Researcher: The target is a gamma-glutamylcyclotransferase from Sphingomonadales: MTDTLLFACGTLTLEKVHVALFGRVLDYEEDALPGYTARTVLLEDQEILSTTGSATHLSMVPSDAPGAAVQGRVMHLTEAELTRMDPHQSEHHRRTRVTLASGREAWAYLGG

The starting antibody Fv is: VH: QVQLQQSGAELVRPGTSVKMSCKAAGYASTEYVMGWIKQRPGHGLEWIGDIILDFGFINYNEKFKVKATLTADTSSVTAYMQLSSLTSEDSAIYYCTRLDEDNPYYWGQGTLVTVSA VL: DIVMTQSPSSLAMSVGQKVTLSCKSSQSLLSSISQKNFLAWYQQKPGQSPKMLVYFASTRESGVPDRFIGSGSGTDFTLTISSVQAEDLADYFCQQYYSVVDTFGAGTKLELK

Co-folded model of the target and the binder:
Amino acid sequence: MTDTLLFACGTLTLEKVHVALFGRVLDYEEDALPGYTARTVLLEDQEILSTTGSATHLSMVPSDAPGAAVQGRVMHLTEAELTRMDPHQSEHHRRTRVTLASGREAWAYLGG
Amino acid sequence: QVQLQQSGAELVRPGTSVKMSCKAAGYASTEYVMGWIKQRPGHGLEWIGDIILDFGFINYNEKFKVKATLTADTSSVTAYMQLSSLTSEDSAIYYCTRLDEDNPYYWGQGTLVTVSA
Amino acid sequence: DIVMTQSPSSLAMSVGQKVTLSCKSSQSLLSSISQKNFLAWYQQKPGQSPKMLVYFASTRESGVPDRFIGSGSGTDFTLTISSVQAEDLADYFCQQYYSVVDTFGAGTKLELK
């Protein structure tokens, strides 16, 4: 059953990435995550950041701005597929339950 | 415009290994899929594999799974490919590629590898 | 792997002539989700890396002249050069990026007659 929901806004929304990760293109719809904004976040220790250039990732972080929401895609996958992704997330992201603009409950990898 | 900067040409002996690099200039997000492609005269273009930087997930063409090892340093947004147990069949130009959400592929300038006794 | 078959293997043309290049895949490249064909066309001149002309079968890359026209869907794809210029003499490759393993056609060499 592919009734587990995952919301994302980055490269995970790309069909080529779906095939690369899961061996198939996932079904998806457009949706939004209220109360968050997407921004580029530094991945490494602040101390060493300035010597090699910055490594960054797109992260969804809380925002108090009126009307803040991240536009993205909600993807339909299996629990096994989702569980397989957990070891591949950076230490700056963790899997969290969220309520989307549509009212649907979904997982998202959030950072802070 | 994203630019991919590949390491310089390599002249190496059979039986050794070579490691080449590919670095994205300017835009330093880890939201890339970095790929590698071999080109030899008479053999066309062959996809070697890719690495999805955010996930550290690696796909190999089965033909290259023993020959090539893909790695990345996410802190410097640099992808690496090591070729092992070199033979004359490994003499080629090796391109890196980048896939992101705006455009399917960007290509580096290529790294010429010459395997010679 | 998805096999990509290009024809012709070479073609001699005069400046101003219309050129049609064929690329066929062993299975459909059409996504039922996005309705896009995961097929690209490249131009490669000696000593240079491949330059993408068209992606998603028919979308011209920025800066590519409008004489380059990609078309087709599913398994049958065409690159048309409506009026060949001297600078268009090159090798042309198609690529599928639908599956995990990307594959390329063997190419078409376009030469001046």

How does it sit?

Modeller: Structures and outcomes here are all computed predictions, with nothing measured in a lab. Numbering is sequential along each chain. HC and LC mark the antibody's heavy and light chains, and unmarked residues are the target's.

HC Phe55 and HC Phe57 rest against Leu21 and His88, while the first HC loop hydrogen-bonds to Thr11 and Thr56. The LC holds the helix carrying Glu15 and Lys16, with serines bonding to Glu15 and LC Asp102 forming a salt bridge with Lys16.

Researcher: What do HC phenylalanine 55 to isoleucine and LC phenylalanine 38 to tyrosine do?

Modeller: HC Phe55 contacts Leu12, Leu21, Met85, His88 and Gln89, and LC Phe38 lies against Glu15. The modelled interface improves, making this the working design. HC Ile55 keeps Leu21 and His88, LC Tyr38 adds a hydrogen bond to Glu15, and HC Asp54 now bonds to Thr11. A hydroxyl suits a carboxylate partner, though either substitution could be responsible.

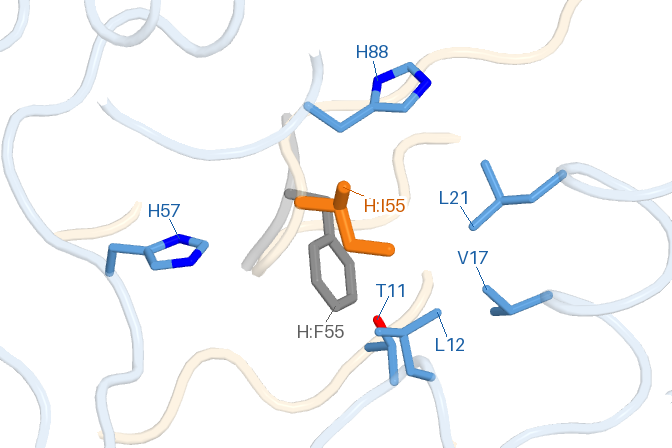
HC phenylalanine 55 to isoleucine near Leu21 and His88, with the old side chain gray and overlaid on the new pose, the new one orange and target residues blue. In every panel, a dashed line is a polar contact in that particular model; the text goes by what most predictions agree on, which may be fewer bonds.

Researcher: And HC aspartate 54 to glutamate with LC isoleucine 33 to asparagine?

Modeller: HC Asp54 hydrogen-bonds to Thr11 and, through backbone, His57. LC Ile33 lies on Val25, Asp27 and Tyr28. The modelled interface deteriorates. HC Glu54 keeps Thr11 but loses the His57 bond. LC Asn33 bonds to Asp27, yet its amide may suit the nonpolar Val25 and Tyr28 poorly.

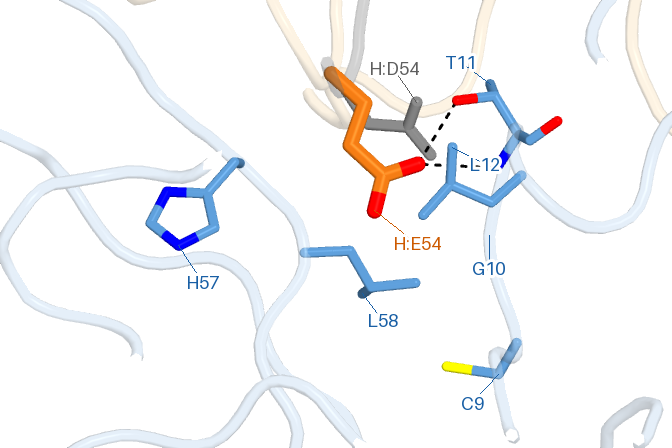
HC aspartate 54 to glutamate beside Thr11 and His57.

Researcher: What about HC isoleucine 55 to valine and HC leucine 99 to isoleucine?

Modeller: The old residues touch Leu21 and His88, and Lys16, respectively. The modelled interface deteriorates sharply. No reliable pose emerges, so there are no contacts to explain it.

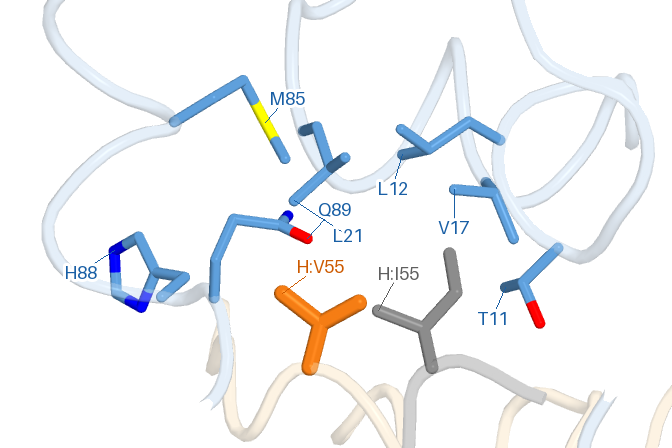
HC isoleucine 55 to valine near Leu21 and His88.

Researcher: Take HC valine 33 to tyrosine, HC asparagine 59 to tyrosine and HC glutamate 101 to phenylalanine.

Modeller: HC Val33 grazes Thr11, Leu14 and Val17, HC Asn59 grazes Ala20, and HC Glu101 grazes Thr13 and Leu14. This trial sees the modelled interface deteriorate. HC Tyr33 reaches Lys16 and Val17, but the other rings find little, and HC Ile52 loses Val17. The added bulk may displace neighbours.

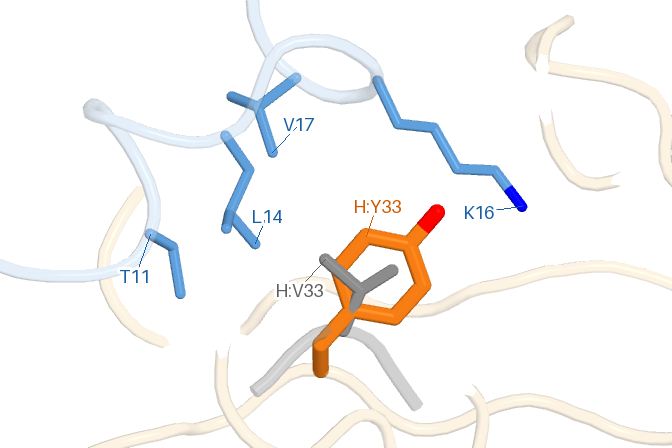
HC valine 33 to tyrosine near Lys16 and Val17.

Researcher: How does HC glutamate 101 to methionine fare alone?

Modeller: From that same light contact with Thr13 and Leu14, the modelled interface holds level. HC Met101 settles against Gly10, Thr11 and Leu14, so extra contact need not bring a gain. The working design stays.

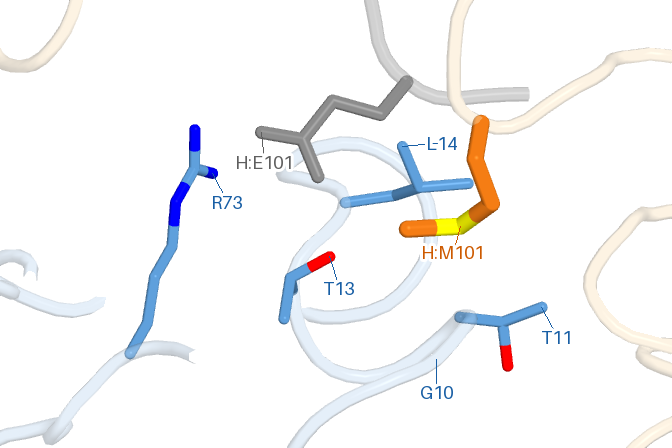
HC glutamate 101 to methionine beside Gly10, Thr11 and Leu14.

Researcher: And HC serine 29 to glutamine with HC valine 33 to threonine?

Modeller: HC Ser29 has no stable partner, and HC Val33 skims Thr11, Leu14 and Val17. Here the modelled interface deteriorates. HC Gln29 only brushes Leu58, and HC Thr33 only Val17. A hydroxyl may be unwelcome in these largely nonpolar surroundings, though the evidence is thin.

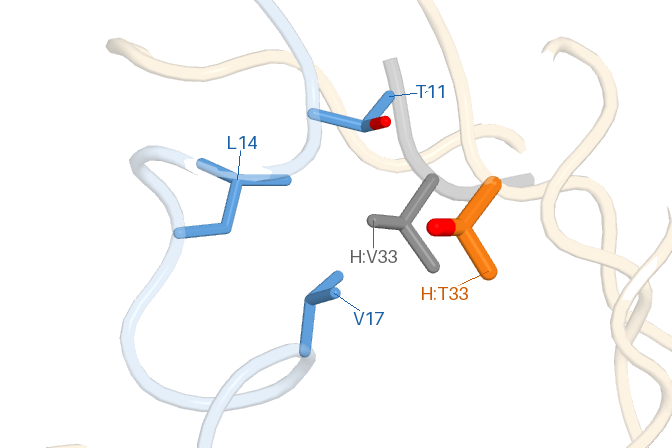
HC valine 33 to threonine near Thr11, Leu14 and Val17.

Researcher: What does LC isoleucine 33 to leucine do?

Modeller: The isoleucine covers Val25, Asp27 and Tyr28. The modelled interface deteriorates badly. Leucine keeps only Tyr28, despite some HC gains elsewhere. Since the two are isomers, shape probably matters, with branching near the backbone fitting better.

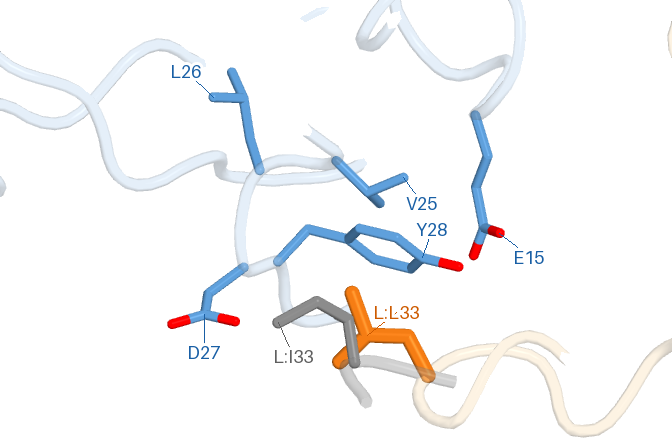
LC isoleucine 33 to leucine beside Val25, Asp27 and Tyr28.

Researcher: What about HC glutamate 101 to leucine?

Modeller: The glutamate is still only grazing Thr13 and Leu14. With leucine the modelled interface improves, and it joins the working design. HC Leu101 nestles against Gly10 and Leu14. Methionine is nonpolar too and brings no gain, so leucine's compact shape may be what counts.

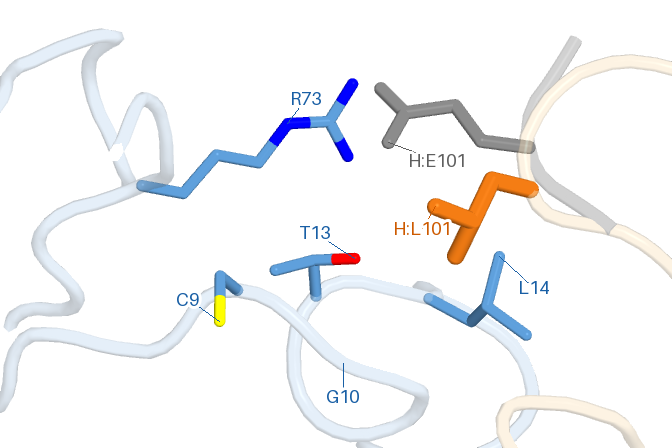
HC glutamate 101 to leucine beside Gly10 and Leu14.

Researcher: Consider HC tyrosine 32 to methionine, LC tyrosine 38 to proline and LC tyrosine 97 to serine.

Modeller: HC Tyr32 brushes Thr11, LC Tyr38 bonds to Glu15, and LC Tyr97 brushes Lys16. The modelled interface is about unchanged, so none is kept. HC Met32 stays marginal and LC Pro38 lets go of Glu15. LC Ser97 meets Lys16 and the first HC loop gains backbone bonds to Thr56, perhaps compensating.

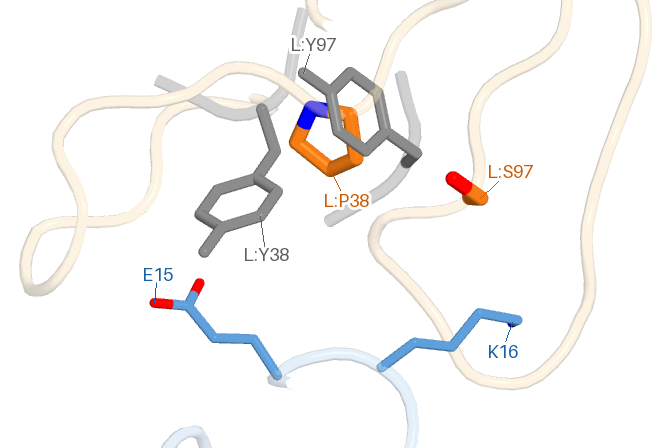
LC tyrosine 38 to proline and LC tyrosine 97 to serine near Glu15 and Lys16.

Researcher: And LC isoleucine 33 to tryptophan, LC tyrosine 97 to serine and LC serine 99 to glutamine?

Modeller: LC Ile33 spans Val25, Asp27 and Tyr28, LC Tyr97 skims Lys16, and LC Ser99 has a backbone bond to Lys16. A large deterioration of the modelled interface follows. The Lys16 contacts persist, while LC Trp33 keeps Val25 and Tyr28 but drops Asp27. Its bulk is a suspect, though not isolated.

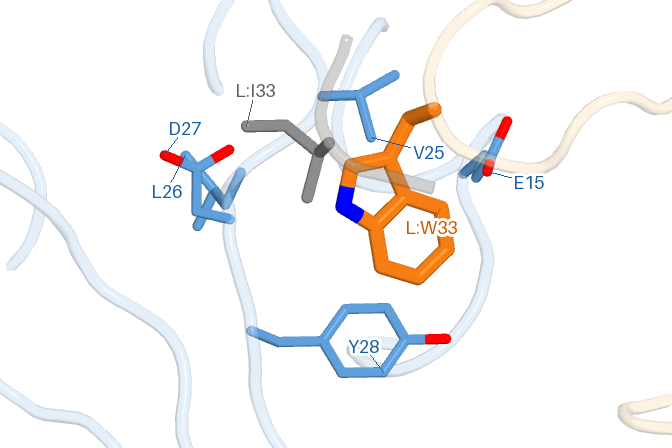
LC isoleucine 33 to tryptophan beside Val25 and Tyr28.

Researcher: What comes of HC aspartate 54 to proline with LC isoleucine 33 to valine?

Modeller: HC Asp54 bonds to Thr11, and LC Ile33 has its usual Val25, Asp27 and Tyr28 contacts. The modelled interface improves, and both enter the working design. HC Pro54 gives up Thr11 and just brushes Ser59. LC Val33, branched like isoleucine, retains Val25 and Tyr28. The pose shifts, with HC Gly26 and HC Ala28 making backbone bonds to Leu43 and Val41, which may explain the gain.

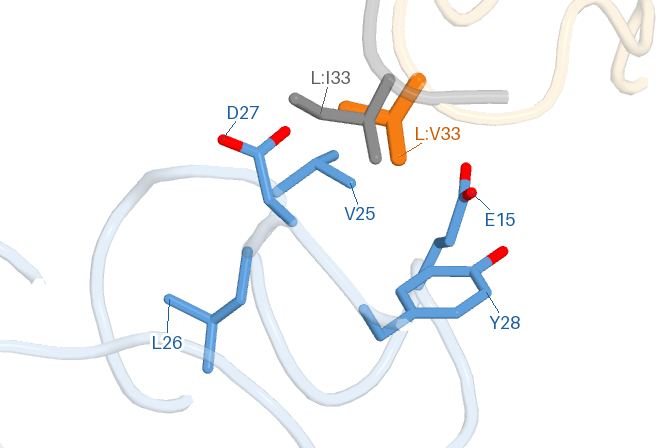
LC isoleucine 33 to valine beside Val25 and Tyr28.

Researcher: How about HC alanine 28 to valine and HC tyrosine 105 to phenylalanine?

Modeller: HC Ala28 has that Val41 bond, and HC Tyr105 grazes Lys16. There is little change in the modelled interface, and neither is kept. HC Val28 trades the bond for contact with Leu43, and HC Leu99 meets Lys16 as HC Phe105 leaves it. The exchanges seem to cancel.

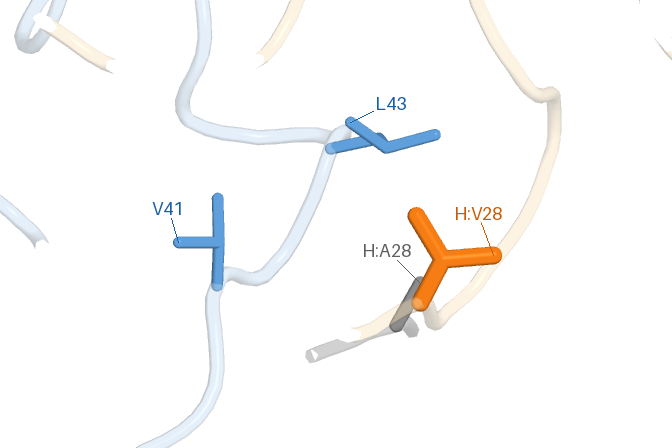
HC alanine 28 to valine near Val41 and Leu43.

Researcher: And HC proline 54 to leucine with HC isoleucine 55 to serine?

Modeller: HC Pro54 brushes Ser59, and HC Ile55 rests on Leu21 and His88. The modelled interface deteriorates steeply. HC Leu54 merely grazes His88, HC Ser55 loses Leu21, and the pose moves, breaking the Val41 and Leu43 bonds. Serine is probably too small and polar to cover Leu21, and losing proline's rigidity may contribute.

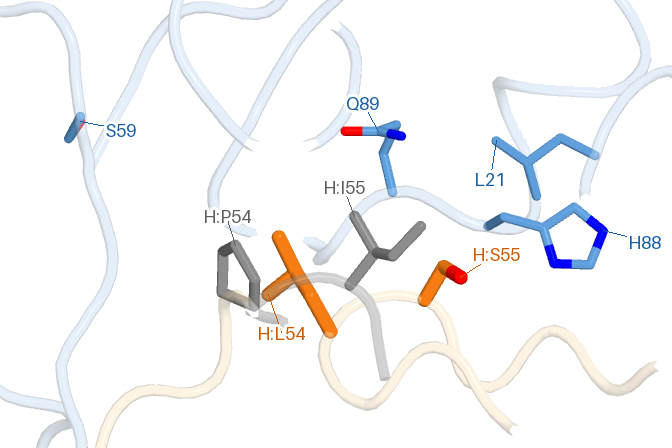
HC proline 54 to leucine and HC isoleucine 55 to serine near Leu21, Ser59 and His88.

Researcher: What of HC valine 33 to phenylalanine and HC leucine 101 to phenylalanine?

Modeller: HC Val33 skims Thr11, Leu14 and Val17, while HC Leu101 sits on Gly10 and Leu14. Together they make the modelled interface deteriorate greatly. HC Phe33 meets Lys16, and HC Phe101 meets Gly10 and Thr11 but loses Leu14. The pose shifts and the Val41 and Leu43 bonds go, suggesting too little room for both rings.

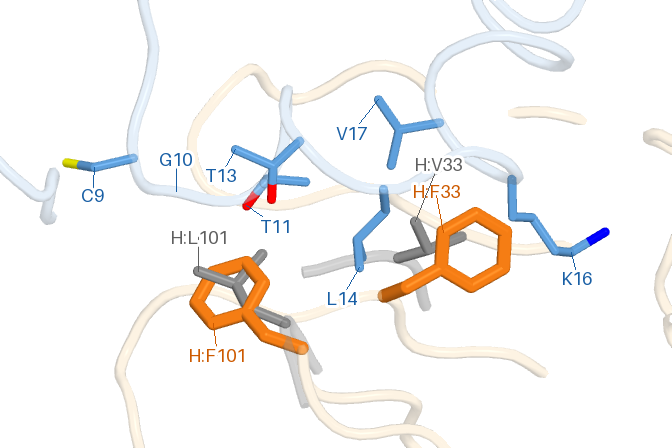
HC valine 33 to phenylalanine and HC leucine 101 to phenylalanine near Gly10, Leu14 and Lys16.

Researcher: Take HC tyrosine 32 to alanine, HC proline 104 to isoleucine and LC tyrosine 97 to tryptophan.

Modeller: HC Tyr32 grazes Thr11, HC Pro104 has no lasting contact, and LC Tyr97 grazes Lys16. The modelled interface improves, so the working design takes all three. The HC positions stay peripheral, while LC Trp97 lies against Lys16. A broad ring suits lysine's long chain and charge, but no variant separates its effect.

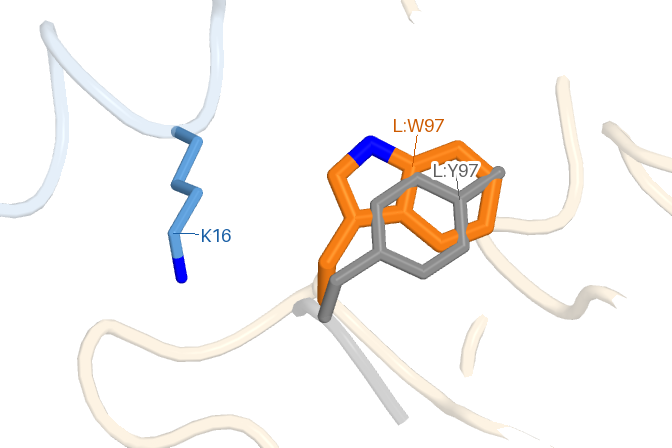
LC tyrosine 97 to tryptophan beside Lys16.

Researcher: And HC glycine 26 to leucine, HC isoleucine 52 to valine and HC phenylalanine 57 to tyrosine?

Modeller: HC Gly26 now has no stable contact, HC Ile52 touches Val17, and HC Phe57 touches Leu21. The modelled interface stays much the same, and none is adopted. HC Leu26 finds no partner, HC Val52 keeps Val17, and HC Tyr57 adds Ala20 and His88. The nonpolar contacts seem simply preserved.

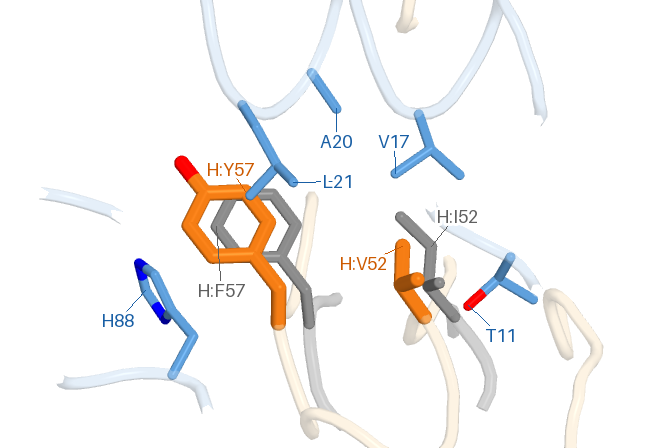
HC isoleucine 52 to valine and HC phenylalanine 57 to tyrosine near Val17, Leu21 and His88.

Researcher: What does LC tyrosine 98 to valine do?

Modeller: The tyrosine only brushes Val19. The modelled interface hardly changes, and the working design stands. Valine brushes Val19 too, so the ring probably contributes little.

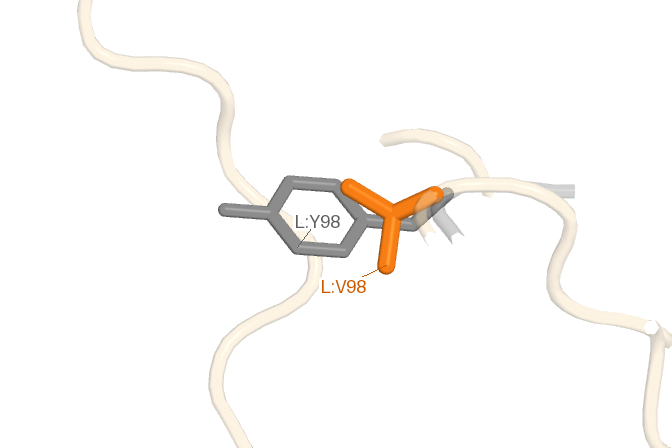
LC tyrosine 98 to valine, with no target residue close enough to draw.

Researcher: Which design is best overall?

Modeller: The one carrying HC Ala32, HC Pro54, HC Ile55, HC Leu101, HC Ile104, LC Val33, LC Tyr38 and LC Trp97. Its modelled interface is confidently predicted and far better than the start's.

Its sequences are: VH: QVQLQQSGAELVRPGTSVKMSCKAAGYASTEAVMGWIKQRPGHGLEWIGDIILPIGFINYNEKFKVKATLTADTSSVTAYMQLSSLTSEDSAIYYCTRLDLDNIYYWGQGTLVTVSA VL: DIVMTQSPSSLAMSVGQKVTLSCKSSQSLLSSVSQKNYLAWYQQKPGQSPKMLVYFASTRESGVPDRFIGSGSGTDFTLTISSVQAEDLADYFCQQWYSVVDTFGAGTKLELK

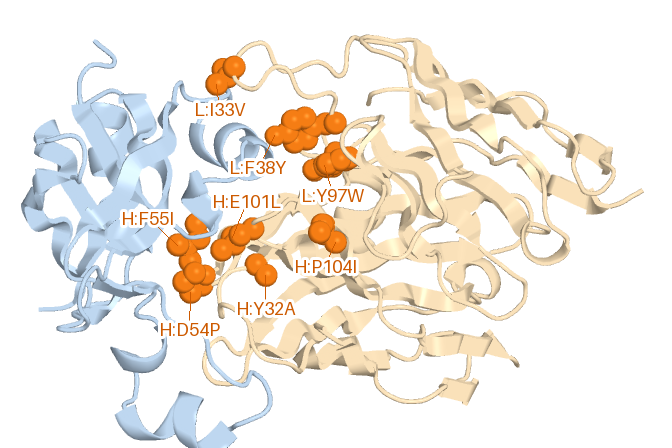
The final complex, with the target pale blue, the binder pale orange and side chains differing from the start as orange spheres.

Researcher: What does this target want from a binder?

Modeller: The predictions favor polar partners for Glu15, from LC Ser31, LC Ser34 and LC Tyr38, although the tyrosine seems replaceable. Lys16 takes the LC Asp102 salt bridge, backbone bonds from LC Ser99 and LC Val100, and the LC Trp97 ring. HC Glu31 hydrogen-bonds to Thr11.

Around these, they favor well-fitted nonpolar side chains: HC Leu101 on Gly10 and Leu14, HC Ile52 on Val17, HC Ile55 and HC Phe57 on Leu21, and valine or isoleucine at LC 33 on Val25 and Tyr28.

They most clearly disfavor leucine at LC 33. On evidence from combined substitutions, they also argue against asparagine or tryptophan there, rings at HC 33 and HC 101, and anything smaller than isoleucine at HC 55.